Design review of a nanobody against a DUF7768 domain-containing protein

A cysteine on a helix, flanked by three nonpolar side chains of the starting nanobody, marked this site on a DUF7768 domain-containing protein from Bacillota. Binding was judged from predicted interfaces, so structures and outcomes alike were computed, not measured.

Target sequence: MGLKKVYIVHPLRGDIHNNEQKIARVCRDIADNRPDILPLSPVLAFDFFDPDTEPVEAMQYCLELLACTDEVWVYNQWWKSEGCQAEICFAGCRGIPIRFMGPGMGSGE

Starting nanobody: EVQLVESGGRLVRTGGSLRLSCAASGFTSGIELTGWFRQAPGKEREVVAAISSSDGRAWHADFVKGRFTISRDNAKNTVYLQMNSLKPEDTAVYYCAALARTSDNLWYFYWGQGTQVTVSS

Folding the sequences together gives this model.
């Protein structure tokens, strides 16, 4: 019936363009190597929100998406990102399993 | 195993202050993130604040920014929540939880038992 739905937690702010490219690469690698997984990136899904003028609206959609997923995968230097910390804690509130993919998982190009 | 014990919850008046403590014991070196959560009667549990073990960076929910501050004392394996300018809406059971590794590279929150905070008008 369905793929395992995995919410992708990755830093965005601080270097939006570079981080968006890293996120796309993570999702592409999952699609190529894990056909059993549906990677769900809120960054890619909700790019129609302006992160500077609509952060509250974007976060509401992000958390609704996260609530629908089976598992959360966390990438890169998440501990430096307030948004990542919030998403991780929200997953905790919902009892959704969390995997840390490590700072170097997406760094190999 | 990580064990968490909250303390400090009590009755305070509107505008008052309170400091909650969360003492961690057991396998505390595996803790990556510690947070304060709360649940009011009839409402879903919500995240209040979190603090990273690796660099001490903290996050606070918008509804408590400027009023609550999370902090950590590494020597005591204790995380605090300083609560100022308390409102009746802050009345809830406050839970401490720590994110720690399980056997399959999955990470779950380990929860304390909670401490009651009541803010009277």
């Amino acid at each position: 019936m369905g793929l395992k739905k995995v919410y992708i937690v990755h830093p965005l702010r601080g270097d939006i363009h570079n981080n968006e490219q890293k996120i796309a690469r993570v999702c592409r690698d999952i699609a190529d190597n894990r056909p059993d997984i549906l990677p769900l990136s809120p960054v890619l899904a909700f790019d129609f929100f302006d992160p500077d003028t609509e952060p509250v609206e974007a976060m509401q959609y992000c958390l609704e998406l996260l609530a629908c997923t089976d598992e959360v995968w966390v990438y890169n230097q998440w501990w430096k990102s307030e948004g990542c910390q919030a998403e991780i804690c929200f997953a905790g509130c919902r009892g959704i399993p969390i995997r840390f993919m490590g700072p170097g998982m997406g760094s190999g190009e | 195993e990580v064990q968490l014990v909250e303390s400090g919850g009590r009755l305070v008046r509107t505008g008052g202050s309170l400091r909650l403590s969360c003492a961690a014991s057991g396998f505390t070196s595996g803790i990556e993130l510690t947070g304060w959560f709360r649940q009011a009667p009839g409402k879903e549990r919500e995240v209040v604040a979190a603090i990273s073990s690796s660099d001490g960076r903290a996050w606070h929910a918008d509804f408590v920014k400027g009023r609550f501050t999370i902090s950590r004392d590494n020597a005591k394996n204790t995380v605090y929540l300083q609560m100022n300018s308390l409102k009746p809406e802050d009345t809830a059971v406050y839970y401490c939880a720590a994110l720690a590794r399980t056997s399959d590279n999955l990470w779950y929150f380990y929860w304390g038992q909670g401490t009651q905070v009541t803010v009277s008008s």

Numbering is sequential along each chain, with no antibody scheme, and all mutations were in the binder. At the start, binder Leu33 in CDR1, Trp59 in CDR2, Phe109 in CDR3 and framework residues Phe37 and Val47 covered the helical surface around target Cys89. Binder Leu99, Leu106 and Trp107 in CDR3 lay along the target strand running from Ile98 to Phe100.

The Ser54→Tyr, Trp59→Gln and Phe109→Leu mutations together severely compromised predicted affinity relative to the starting design. Binder Ser54 had only grazed target Trp79, but Trp59 had rested on target Glu82 and Ala86, and Phe109 on target Ile88, Cys89, Gly92 and Ile98. The mutant could not be placed reliably. Removing two aromatic contacts was a plausible cause, though no mutation was isolated.

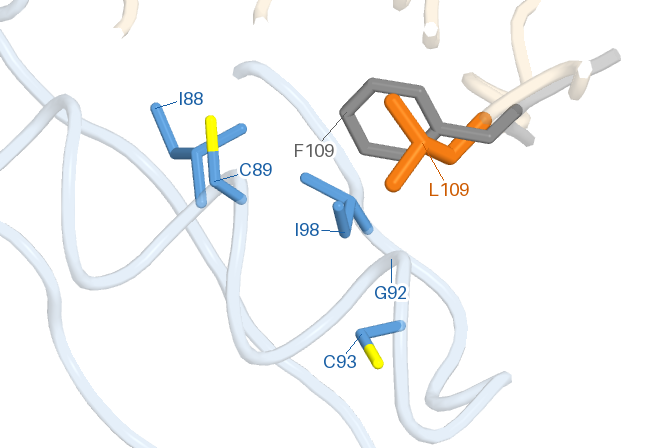
Phe109→Leu, with the old side chain gray, the new one orange, and target Ile88, Cys89, Gly92, Cys93 and Ile98 blue. Here and below, any dashes link polar atoms that lie close in one sampled model; the text counts only contacts that most of the models share.

As a result of Ser54→Tyr, Asp55→Trp and Phe109→Ser, much predicted affinity was lost. The two CDR2 residues had only skirted the target around Trp79, whereas Phe109 had bridged helix and strand. No dependable complex emerged. A small, polar serine would cover that nonpolar patch poorly, although the added bulk in CDR2 may also have hurt.

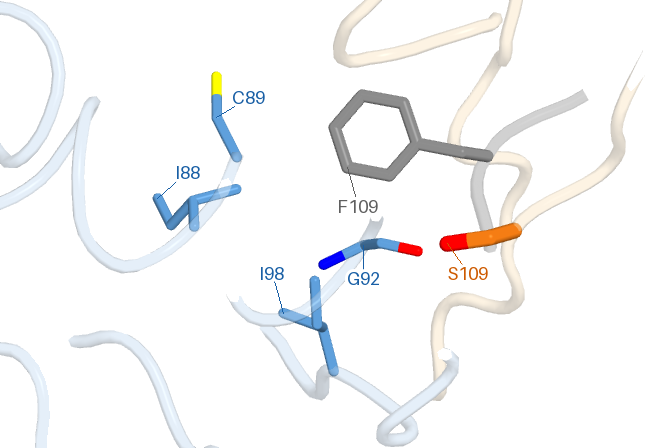
Phe109→Ser beside target Ile88, Cys89, Gly92 and Ile98.

The prediction for Tyr108→Arg placed it far below the running best. This CDR3 tyrosine had made no consistent contact with the target, yet its replacement left the binding mode uncertain. The contacts did not explain the loss.

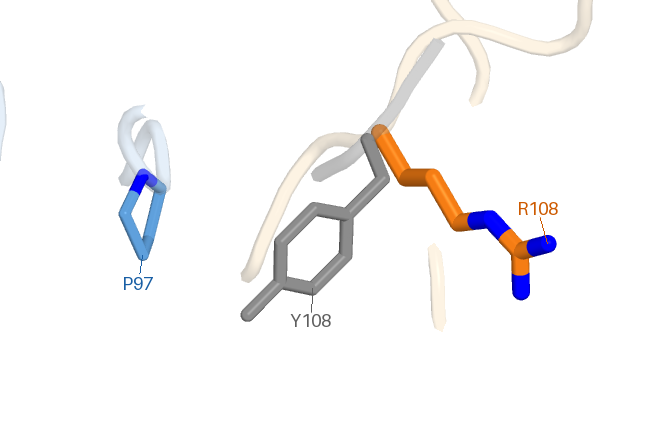
Tyr108→Arg near target Pro97.

Next came Leu106→Asp with Phe109→Ile, and computed affinity worsened sharply. Binder Leu106 had lain against target Arg99, and although aspartate might have paired with that charge, no credible bound arrangement appeared. All three mutants lacking Phe109 had fared badly, suggesting that its flat ring suited the surface around target Gly92, but each carried other mutations.

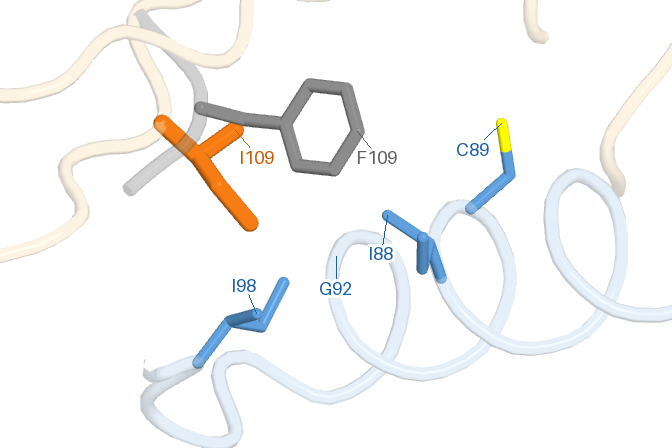
Phe109→Ile overlaid on the earlier pose, with target Ile88, Cys89, Gly92 and Ile98.

Asp104→Trp yielded a binder expected to grip the target less firmly than the running best. The aspartate, in CDR3, had only brushed target Arg99. With a large aromatic group in its place, the nanobody had no well-defined position on the target.

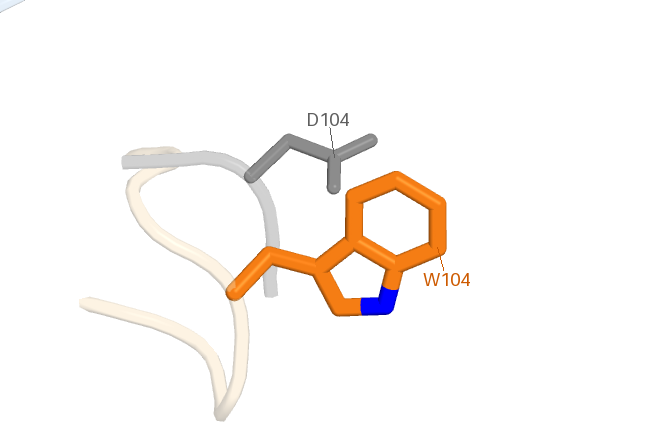
Asp104→Trp overlaid on the earlier pose, with no target residue close enough to draw.

The Asp104→Glu mutation also compromised predicted affinity. Glutamate kept the negative charge and added just one methylene, but the complex again became uncertain. Since both replacements did worse, aspartate may have supported the loop's shape, a role its faint contact with target Arg99 would not reveal.

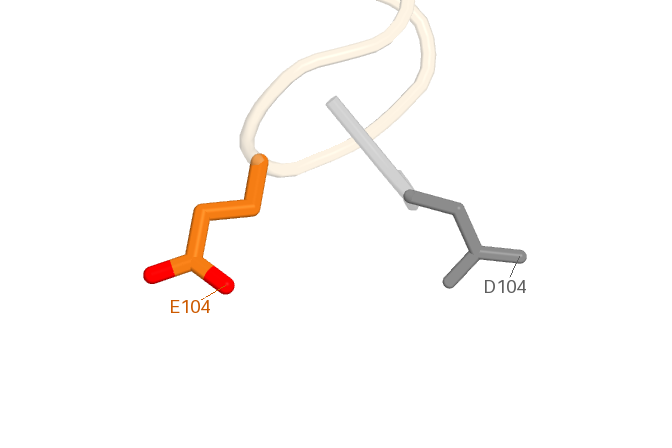
Asp104→Glu superimposed on the earlier pose, with no target residue in drawing range.

With Arg57→Asn, modelled affinity was lost. In CDR2, Arg57 had leaned on target Lys80 and hydrogen-bonded to that residue's backbone, while its own backbone bonded to target Gln85. The mutant gave no trustworthy pose, so which of these interactions survived was unknown.

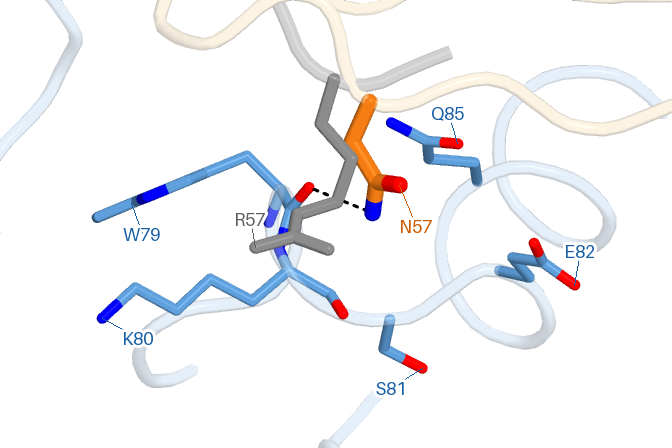
Arg57→Asn among target Trp79, Lys80, Ser81, Glu82 and Gln85.

Modelling placed the combination of Ser52→Ala, Trp107→Tyr and Tyr108→Arg far above the running best, and all three were carried forward. Their own contacts hardly changed. Ala52 in CDR2 still grazed target Trp79 and Gln85, Tyr107 kept the backbone hydrogen bond to target Ile98 and the packing on target Phe100, and Arg108 had no steady partner.

The new contacts came from binder Asn105, which now lay against target Arg99, hydrogen-bonded to it, and paired backbone to backbone with target Phe100. CDR3 may thus have settled better along the strand. No single mutation could be credited, and Tyr108→Arg had done badly alone, so its effect appeared to depend on its companions.

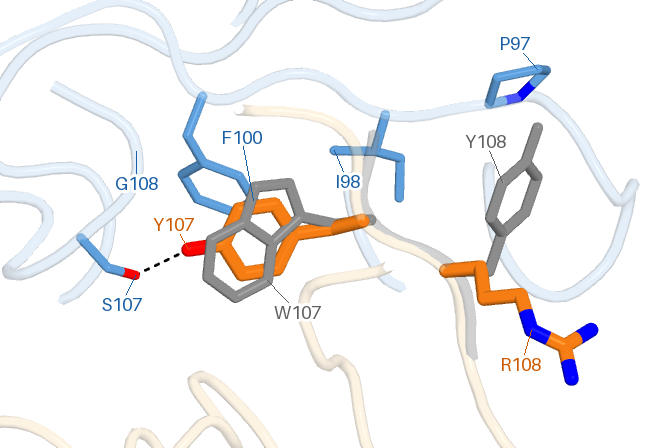
Trp107→Tyr and Tyr108→Arg with target Pro97, Ile98, Phe100, Ser107 and Gly108.

The next mutant combined Asp55→Glu, Arg57→Lys and Leu99→His, and predicted affinity worsened greatly against the new running best. The original residues had rested on target Trp79, Lys80 and Phe100, respectively, and their replacements gave no reliable complex. Both CDR2 mutations preserved charge, so altered reach there, or a polar histidine against target Phe100, could have been responsible.

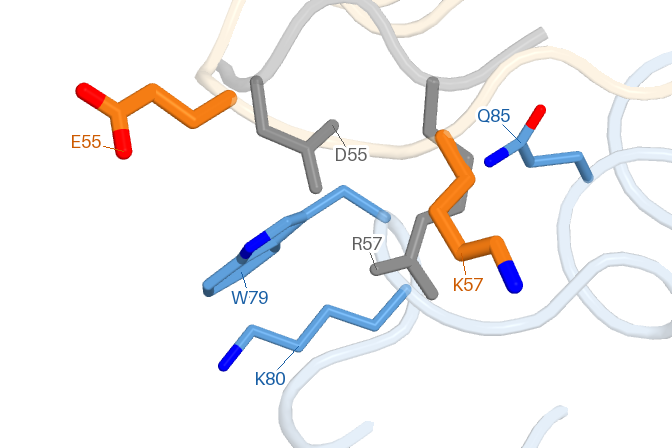
Arg57→Lys and Asp55→Glu beside target Trp79, Lys80 and Gln85.

Arg101→Tyr produced a binder predicted to hold the target less firmly. The CDR3 arginine had lightly touched target Ser107 and Gly108, while tyrosine found no lasting contact. The backbone of binder Asp104 gained a hydrogen bond to target Arg99, but binder Asn105 lost both its bond and its packing there, apparently a poor exchange.

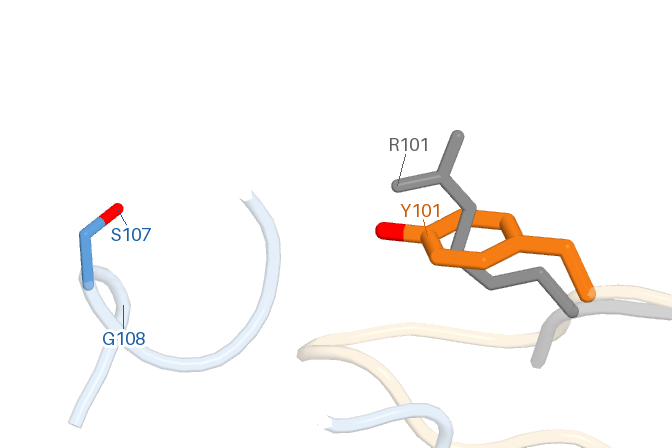
Arg101→Tyr near target Ser107 and Gly108.

The Glu32→Leu and Tyr107→Trp mutations badly compromised computed affinity. Both residues reached more of the target: Leu32 in CDR1 kept target Trp78 and added Phe100 and Met105, and Trp107 added target Gly106. Elsewhere, however, binder Ser54, Trp59 and Asn105 lost their packing on target Trp79, Gln85 and Arg99, respectively. The extra nonpolar contact may have shifted the wider fit, though neither mutation could be blamed separately.

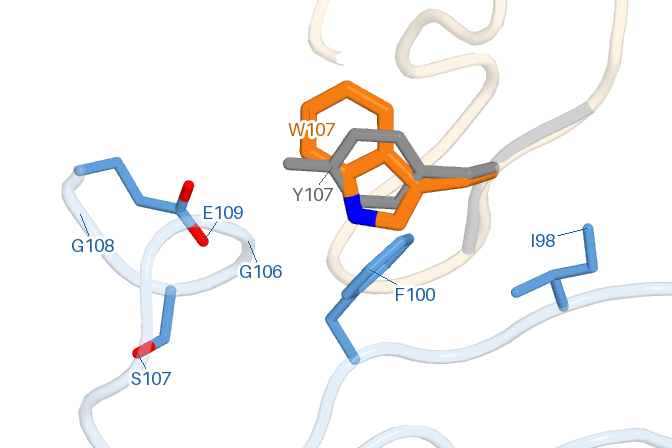
Tyr107→Trp with target Ile98, Phe100 and Gly106 through Glu109.

As a result of Leu33→Phe, a great deal of predicted affinity was lost. The CDR1 leucine had nestled among target Trp78, Gln85 and Ile88, and phenylalanine left the binding mode unresolved. Both are nonpolar, so the larger, stiffer ring probably did not fit the space.

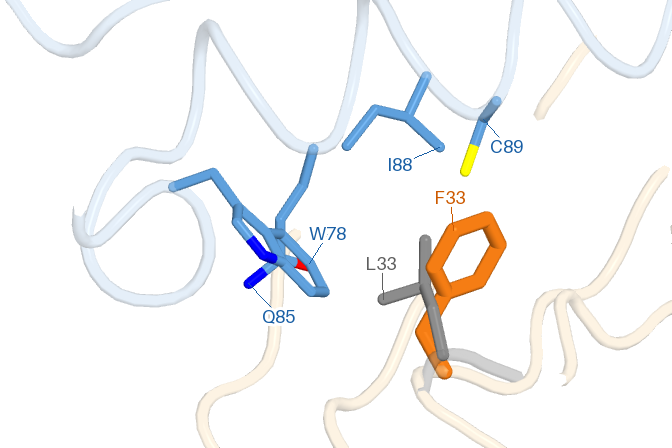
Leu33→Phe overlaid on the earlier pose, with target Trp78, Gln85, Ile88 and Cys89.

The calculation put Ser54→Thr about level with the running best, and it was not kept. Threonine sat against target Trp79 as serine had, with no evident benefit from its extra methyl. The salt bridge between binder framework Glu44 and target Arg94 disappeared, suggesting that this pair contributed little.

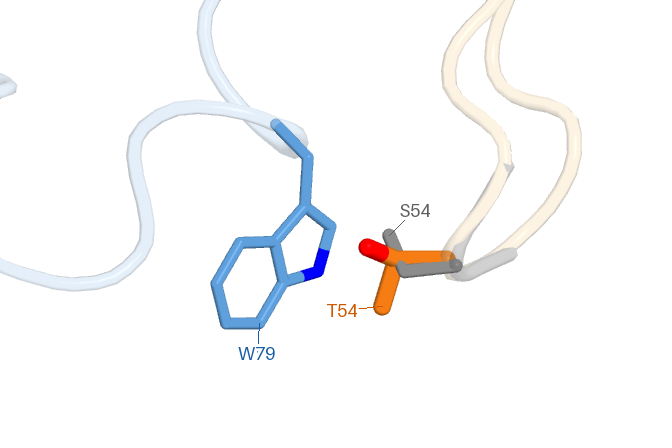
Ser54→Thr beside target Trp79.

Arg57→Ser followed, and predicted affinity improved, making this mutant the running best. Serine kept the backbone hydrogen bond to target Gln85 but gave up the contacts with target Lys80, and the bridge from binder Glu44 to target Arg94 was lost too. Those interactions seemed dispensable here, but the contacts did not explain the gain. Asparagine had done worse in the starting design, so shortening alone was no general answer; side-chain shape or the intervening mutations may have mattered.

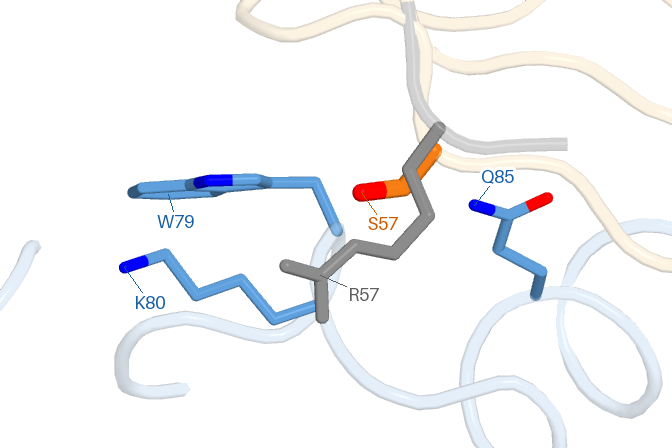
Arg57→Ser with target Trp79, Lys80 and Gln85.

Asn105→Tyr gave a binder expected to grip far less firmly than the running best. Tyrosine retained the main-chain pairing with target Phe100, but lost the asparagine's additional hydrogen bond to that backbone, along with its bond and packing to target Arg99. The compact amide seemed to match the strand's polar groups in a way the long aromatic side chain could not.

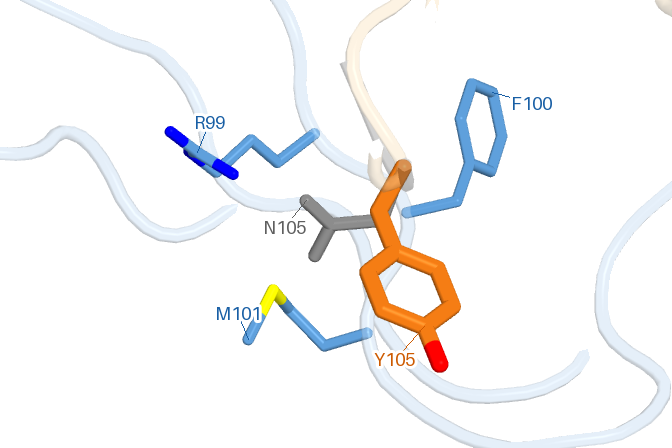
Asn105→Tyr alongside target Arg99, Phe100 and Met101.

The Glu32→Arg, Leu99→Tyr and Leu106→Asp mutations heavily compromised modelled affinity. The old side chains had touched target Trp78, Phe100 and Arg99, respectively, and the mutant had no convincing placement. Their effects could not be separated, but each leucine had now been replaced by a more polar residue in two poor mutants, consistent with a need for nonpolar cover along the strand.

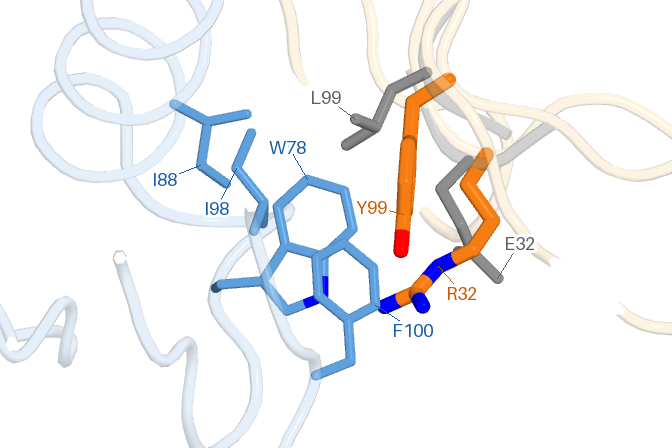
Leu99→Tyr and Glu32→Arg overlaid on the earlier pose, with target Trp78, Ile88, Ile98 and Phe100.

With Ser54→Arg and Ala58→Thr, predicted affinity was gained, and both were kept. In CDR2, Arg54 maintained the contact with target Trp79 and extended to target Met105, while Thr58, like alanine, only skimmed target Glu82 and Gln85. Arginine's long chain and flat, charged tip can lie well against tryptophan, making it the likelier contributor, though it was never tested alone.

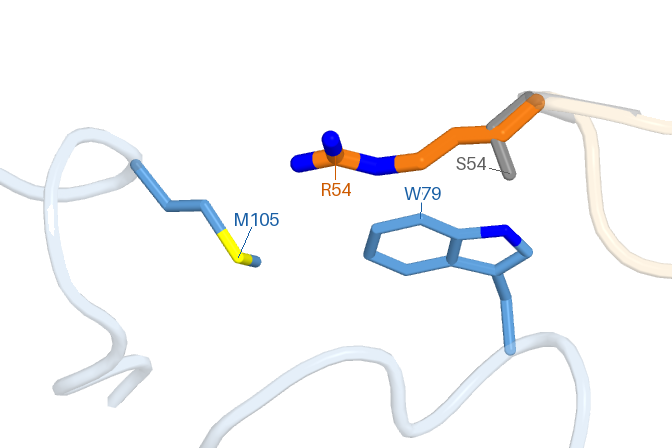
Ser54→Arg beside target Trp79 and Met105.

That mutant was the best overall, with a confidently modelled interface and a predicted standing far above the start. It carried Ser52→Ala, Ser54→Arg, Arg57→Ser, Ala58→Thr, Trp107→Tyr and Tyr108→Arg.

Final nanobody: EVQLVESGGRLVRTGGSLRLSCAASGFTSGIELTGWFRQAPGKEREVVAAIASRDGSTWHADFVKGRFTISRDNAKNTVYLQMNSLKPEDTAVYYCAALARTSDNLYRFYWGQGTQVTVSS

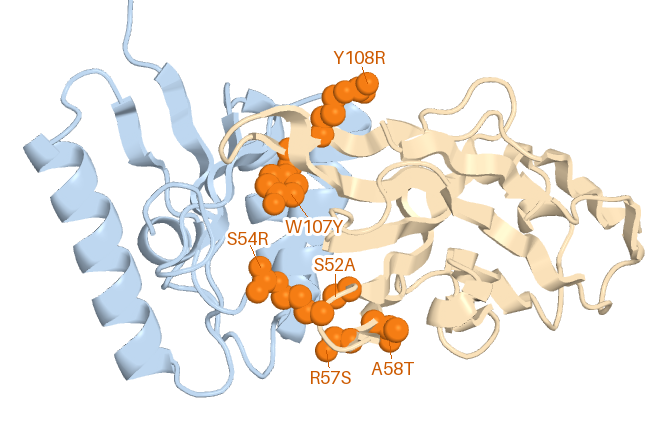
The whole final complex, with the target pale blue, the binder pale orange and side chains that differ from the start as orange spheres.

Overall, the predictions favored close nonpolar packing on the target's helical face and hydrogen bonding along its strand. On the helix, that meant a leucine at binder position 33 and, on evidence from combined mutations only, aromatic Phe109 and Trp59. Binder Phe37 and Val47 also covered target Cys89 but were never varied. Along the strand, the clearest preference was for the small amide of binder Asn105 against target Arg99 and Phe100, accompanied by aromatic Tyr107 and nonpolar Leu99 and Leu106 on the binder. Near target Trp79 and Lys80, the favored CDR2 had a small Ala52, a long Arg54, an Asp55 salt-bridged to that lysine, and a Ser57 whose backbone bonded to target Gln85.

The predictions argued against aromatic replacements at binder positions 33, 101 and 105, either replacement of Asp104, and combinations that removed Phe109 or made positions 99 and 106 more polar. Asparagine at 57, or arginine at 108 without its companion mutations, also weakened the starting design in the models. Added contacts were no guarantee of improvement, and every mutant that lost the packing of binder Asn105 on target Arg99 was predicted to bind less well.